The binder covers a surface of bacterial ferrous iron transport protein A made of an exposed strand edge, the helix beside it and several nearby loops. The design is a 94-residue minibinder whose first strand pairs with that edge through backbone hydrogen bonds.

Target sequence: MKSLKESKCGETVTVQKLLGEGALKRRIMDMGITKGTSVYIRKVAPLGDPVEITVRGYELSIRKGDAENILVG

Starting binder: GPSPESKRALREVKRAGERILRELLAGRNLDLEFTASFLLDSPDTEDGRFRLSIRDRRTDRPAAEVLPESDFAGGRQEARVREAVERILRQYFQ

Here is the predicted structure of the unmutated complex.
Amino acid sequence: MKSLKESKCGETVTVQKLLGEGALKRRIMDMGITKGTSVYIRKVAPLGDPVEITVRGYELSIRKGDAENILVG
Amino acid sequence: GPSPESKRALREVKRAGERILRELLAGRNLDLEFTASFLLDSPDTEDGRFRLSIRDRRTDRPAAEVLPESDFAGGRQEARVREAVERILRQYFQ
Repeated sequence: MKSLKESKCGETVTVQKLLGEGALKRRIMDMGITKGTSVYIRKVAPLGDPVEITVRGYELSIRKGDAENILVG
Repeated sequence: GPSPESKRALREVKRAGERILRELLAGRNLDLEFTASFLLDSPDTEDGRFRLSIRDRRTDRPAAEVLPESDFAGGRQEARVREAVERILRQYFQ
């Protein structure tokens, strides 16, 4: 199981698990990223930061430190 | 997730930024793309933030600015988008 950070441009992945605790996990969930959520990888910057995705019909940029806490399949 | 109002604001910012960039580049031989998104970040701020970026489609290298959503509220939205696009363009060509 890989994280969103290791995902490639053009992939559609499904959220499997959120790592971490407290405020970080809450913010990820508040943006609608939960187990079963479909995520399209729009762009990955050359340094892996940020990861640009489409989720639930809107565009979201995620810093690599947050993306590595979102496991996908 | 983002409120319907925040989603609408982002769409309006994206549309305005695309138009403004096109205007600023009229007659220039440049292939630049404007994009805008919400930003998920780690700081404990209560204001949502947008990431506005301009990218060369050939090299895929962006220049970007992160701004609070509130900068784009109300009747000064287009002016604020224009200011941001101009700042990002200057950054891009340095």

All structures and effects here come from comparing computed models, not from measurement. Each step makes substitutions in the best design so far and is judged against it.

Briefly, what does L39→A + L40→N do to predicted binding?

Result: It impairs it greatly, leaving no reliable pose. Binder L39, on the first strand, lay against target S61, and L40, just beyond, against target R27, L60 and I62. Losing both greasy side chains probably removes an anchor.

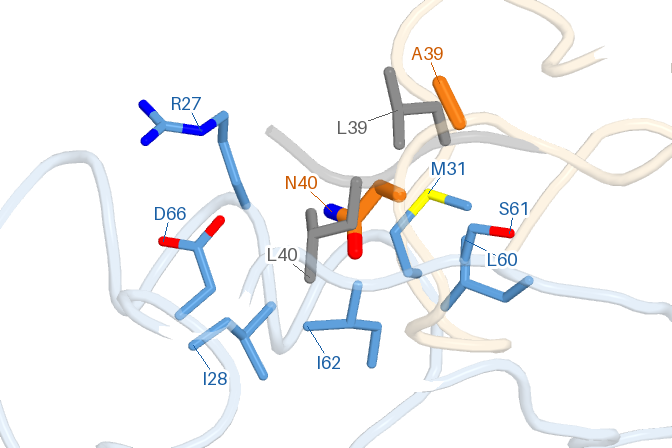
L39→A and L40→N, overlaid on the earlier pose near target R27, S61 and I62, with old side chains gray, new ones orange and target residues blue. Throughout, dashed lines are the polar contacts of just the one model drawn; the text follows the consensus of the predictions, so the two can differ.

Is any binding penalty expected from A36→L + F38→L + L39→F?

Result: None, and no bonus either. Along the binder's first strand, L36 still only grazes target E59, L38 keeps its backbone bonds and adds target M31, and F39 adds target P50 and R63. Contacts with target Y58 and R27 disappear elsewhere, perhaps offsetting these gains.

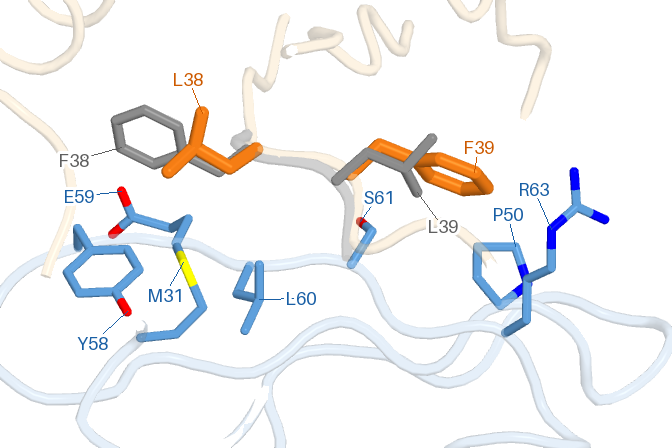
F38→L and L39→F beside target M31, P50, Y58 and R63.

Does T45→L disrupt the modelled association with the target?

Result: No, association is about the same. Neither side chain at this binder loop position touches the target steadily.

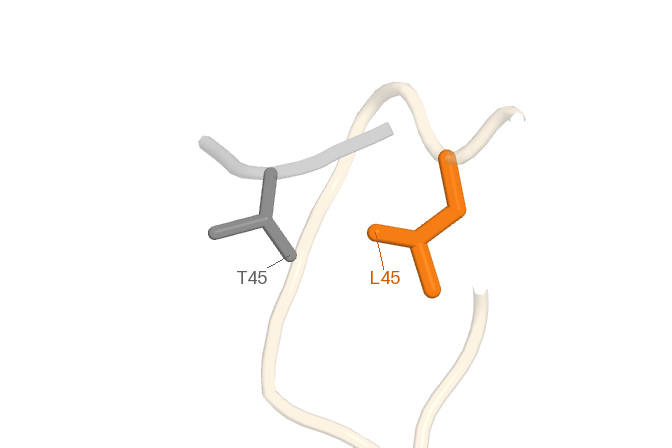
T45→L, with the old binder overlaid on the new pose and no target residue close enough to draw.

Does T45→L + R51→F + P62→G reduce predicted binding?

Result: No, it increases it greatly, and all three are carried forward. On the binder's second strand, F51 gives up arginine's salt bridge to target E52 but lies against target A45, P50 and S61, a patch that plausibly suits a ring. L45 still makes no steady contact, and G62, on the third strand, brushes target P46 and may share the credit.

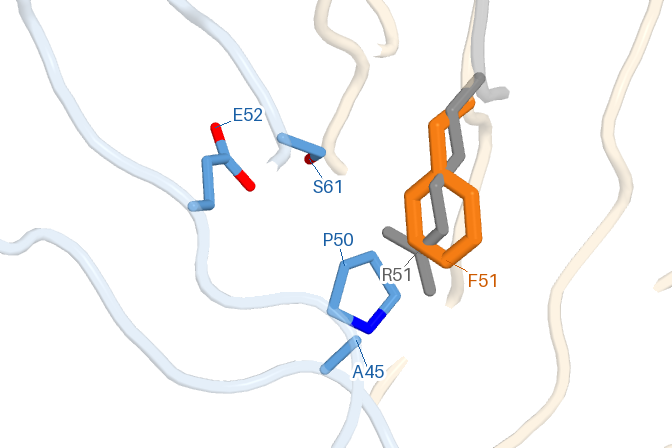
R51→F among target A45, P50, E52 and S61.

True or false: with T35→S, predicted binding falls below that of the best design so far?

Result: False; it is better, and S35 is kept. On the binder's first strand, threonine merely rested against target K43, whereas serine hydrogen-bonds to it. Dropping the methyl group may free the hydroxyl to orient well.

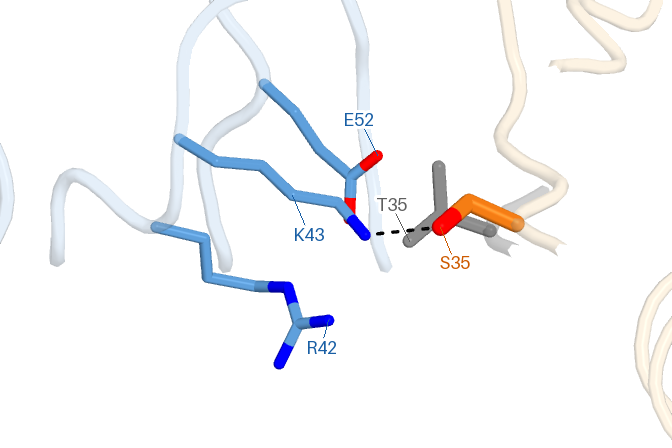
T35→S near target R42, K43 and E52.

Can you tell whether G1→R + A63→V damages the modelled interface?

Result: Yes, binding likely suffers badly. At the binder's tip, R1 keeps the backbone bond to target D30 but brings positive charge beside target R56, which may repel it. On the third strand, V63 loses alanine's faint touch on target P46.

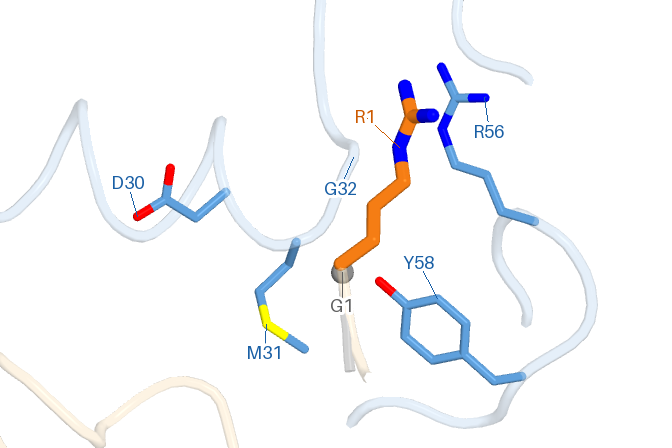
G1→R near target D30, R56 and Y58.

Briefly, how does K14→M + E33→V + S35→K + F38→M affect predicted binding?

Result: It impairs it severely, and no dependable pose emerges. Binder K14, on the first helix, formed a salt bridge with target E59, while E33 and S35 both held target K43. Those partners are gone, lysine at 35 could repel target K43, and the ring against target Y58 and L60 is removed. Blame cannot be divided.

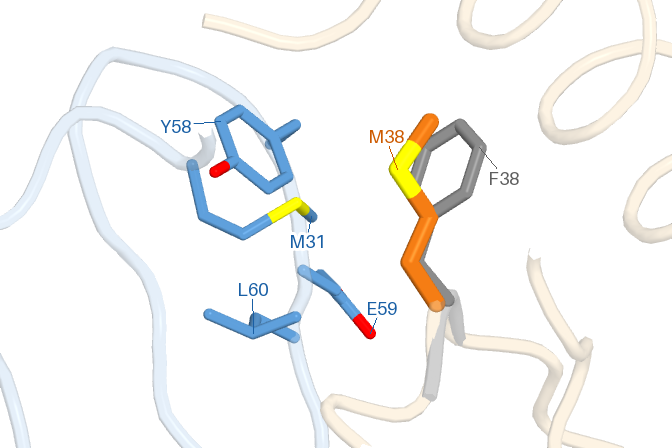
F38→M beside target M31, Y58, E59 and L60.

Is any binding penalty predicted for P2→F?

Result: Yes, a large one. Both residues in the binder's opening loop touch target M31 and Y58, although binder L40 loses target D66. These contacts explain little; proline's rigidity may help position the tip.

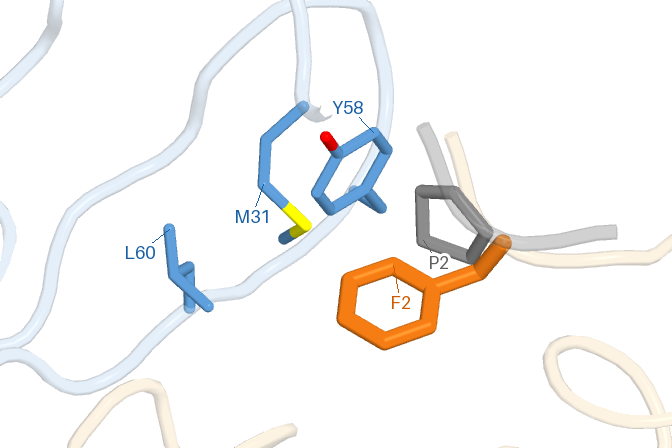
P2→F beside target M31, Y58 and L60.

Does G1→M + G48→Q disrupt the computed association?

Result: No, association is promoted, and both are retained. Binder M1 keeps the backbone bond to target D30 and settles against target R56 and Y58 without adding a side-chain charge. Q48, in a loop previously out of contact, hydrogen-bonds to target R27. Either could be responsible.

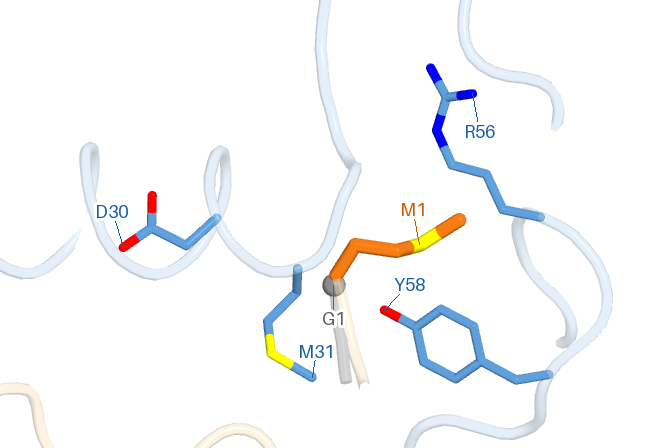
G1→M beside target D30, M31, R56 and Y58.

Does K7→I + F38→I + F51→Y + R61→K reduce predicted binding?

Result: No, binding holds, and the best design so far stays. Binder I7, on the first helix, still meets target Y58, and I38 adds target L60. Meanwhile Y51 loses target A45, K61 no longer grazes target P46, and Q48 loses its hydrogen bond. Small effects may cancel.

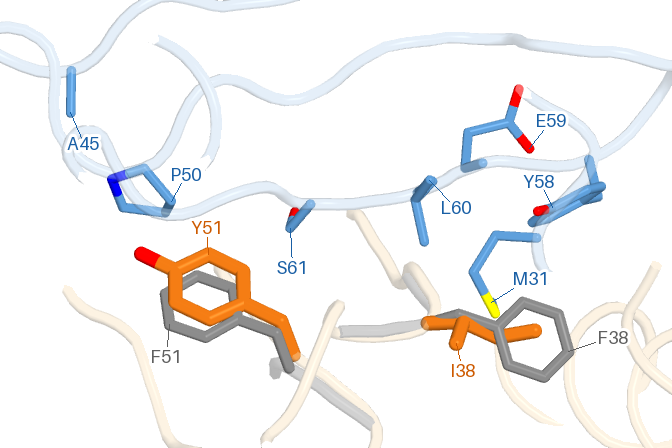
F38→I and F51→Y near target A45, P50, Y58 and L60.

True or false: with K7→E + L40→Y + R55→V, the binder is expected to bind less well?

Result: True, much less well. Binder E7 leaves target Y58, and V55, on the second strand, hardly reaches the target. Y40 shifts from target R27, I28, I62 and D66 to M31 and L60, losing the backbone bond to target S61. The ring may be too bulky for leucine's site.

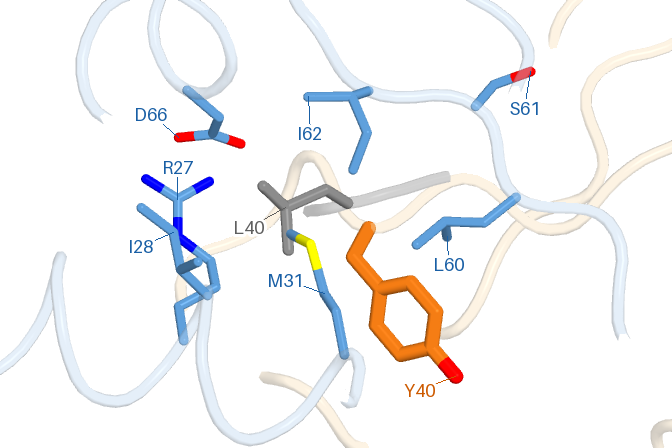
L40→Y among target R27, M31, L60, S61 and I62.

Can you tell whether L10→P + L39→A damages the modelled interface?

Result: Yes, binding likely suffers greatly, with no trustworthy pose. Binder L10 only skimmed target E59, but proline may break its helix. Alanine at 39 probably cannot cover target S61 and R63 as leucine did.

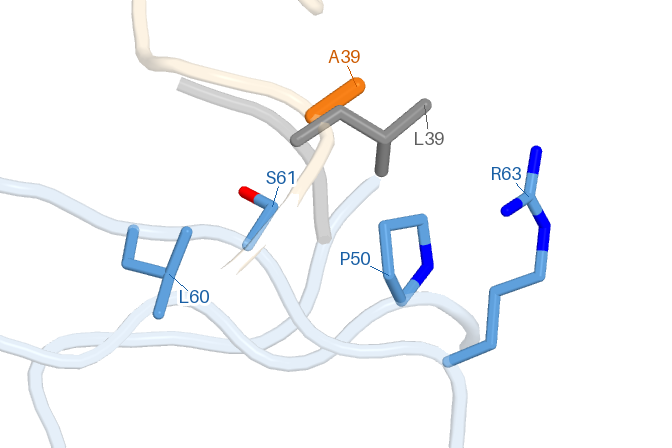
L39→A, overlaid on the earlier pose near target P50, S61 and R63.

Briefly, what does L40→V + S53→N + A63→N do to predicted binding?

Result: It impairs it. Binder V40 keeps the backbone bond and target I62, but trades target R27, I28 and D66 for M31 and L60, perhaps because it is shorter. Both asparagines, on the second and third strands, lose touch with target P46.

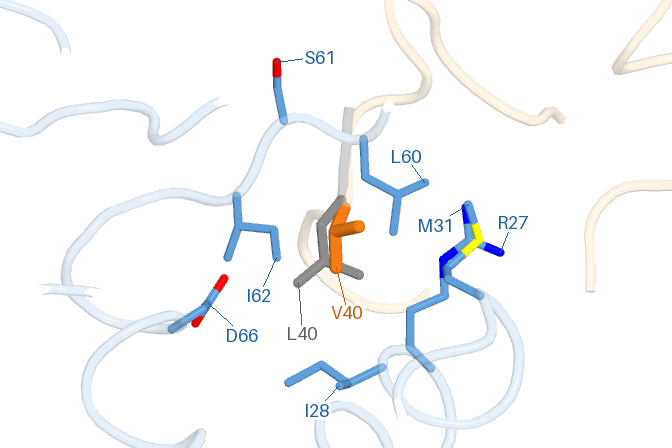
L40→V among target R27, I28, M31, L60 and I62.

Is any binding penalty expected from L39→F + L40→I + D41→N?

Result: Yes, a penalty. Binder F39 adds target P50, and loop residue 41 only grazes target R27 either way. Like valine, I40 exchanges target R27 and D66 for M31 and L60, suggesting that shape matters here as well as greasiness.

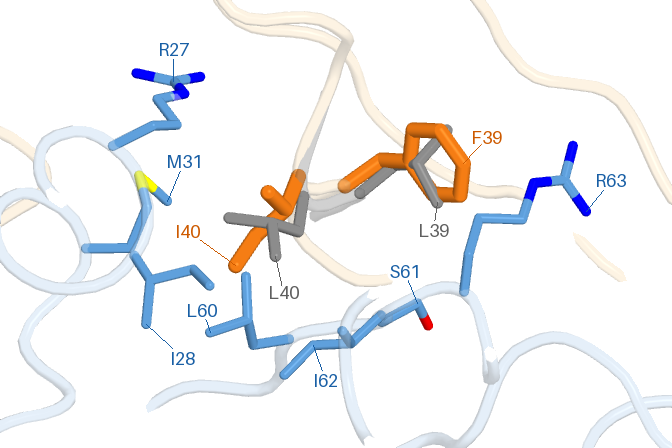
L39→F and L40→I near target R27, M31, L60, I62 and R63.

Does F51→R + A63→V disrupt the modelled association?

Result: Yes, association is disrupted. Binder R51 keeps target P50 but loses A45 and S61, and its earlier salt bridge does not return. This fits a preference for a ring, though V63, again out of contact, may contribute.

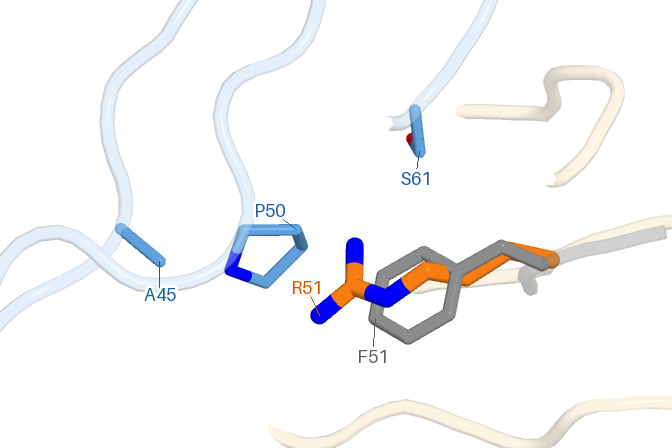
F51→R beside target A45, P50 and S61.

Does K7→I + R22→A + F38→I + R55→T reduce predicted binding?

Result: No, it increases it, and all four are carried forward. Binder I7 stays on target Y58, I38 adds target M31 and L60, and helix position 22 remains out of contact. T55 hydrogen-bonds to target K43, and binder E33 gains a salt bridge to target R42. Removing arginine near these positive residues may help, though no substitution is isolated.

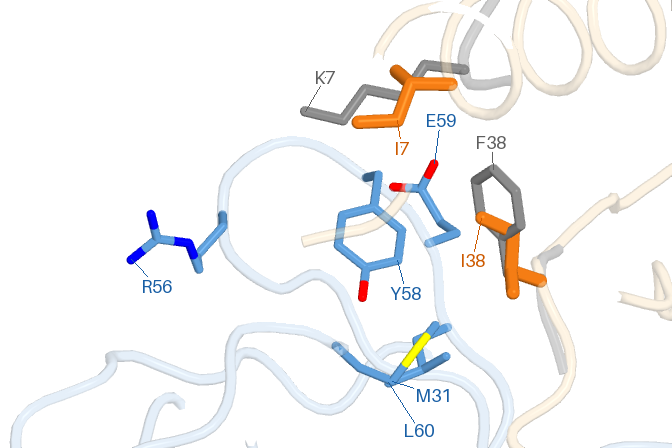
K7→I and F38→I near target M31, Y58 and L60.

True or false: with I38→Q + L40→K + T55→D, predicted binding drops?

Result: True, and sharply. Binder Q38 loses target M31, while K40 gives up target R27, I62, D66 and the backbone bond to S61, touching only target M31. Polar groups probably suit these greasy sites poorly, and the new salt bridge from D55 to target K43 does not rescue the design.

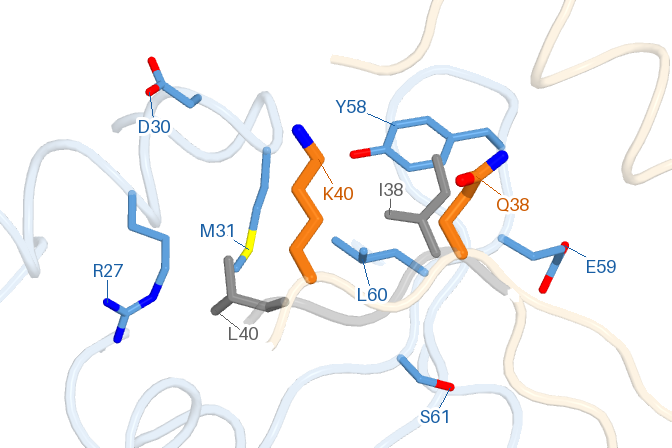
I38→Q and L40→K near target R27, M31, Y58 and S61.

The best design overall comes from the step K7→I + R22→A + F38→I + R55→T. It has a confidently modelled interface and is predicted to bind far better than the starting binder.

Final binder: MPSPESIRALREVKRAGERILAELLAGRNLDLEFSASILLDSPDLEDQRFFLSITDRRTDRGAAEVLPESDFAGGRQEARVREAVERILRQYFQ

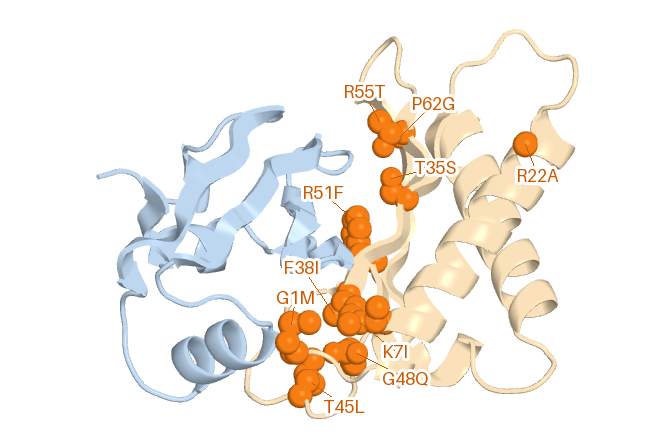
The final complex, with the target pale blue, the binder pale orange and side chains that differ from the start as orange spheres.

The predictions favor a binder strand paired with target E59 and S61, carrying a hydrophobic residue such as isoleucine at 38, a large one at 39, and leucine at 40 against target R27 and I62. They also favor phenylalanine at binder 51 over target A45 and P50, and M1, P2 and I7 around target Y58. Near target R42 and K43, they favor small hydroxyl side chains at binder 35 and 55 alongside acidic E33, while binder K14 pairs with target E59.

The models argue against phenylalanine at binder 2 and, from combined substitutions only, against replacing L40, shrinking L39 to alanine, putting proline within the first helix, or placing positive side chains beside target K43 or R56.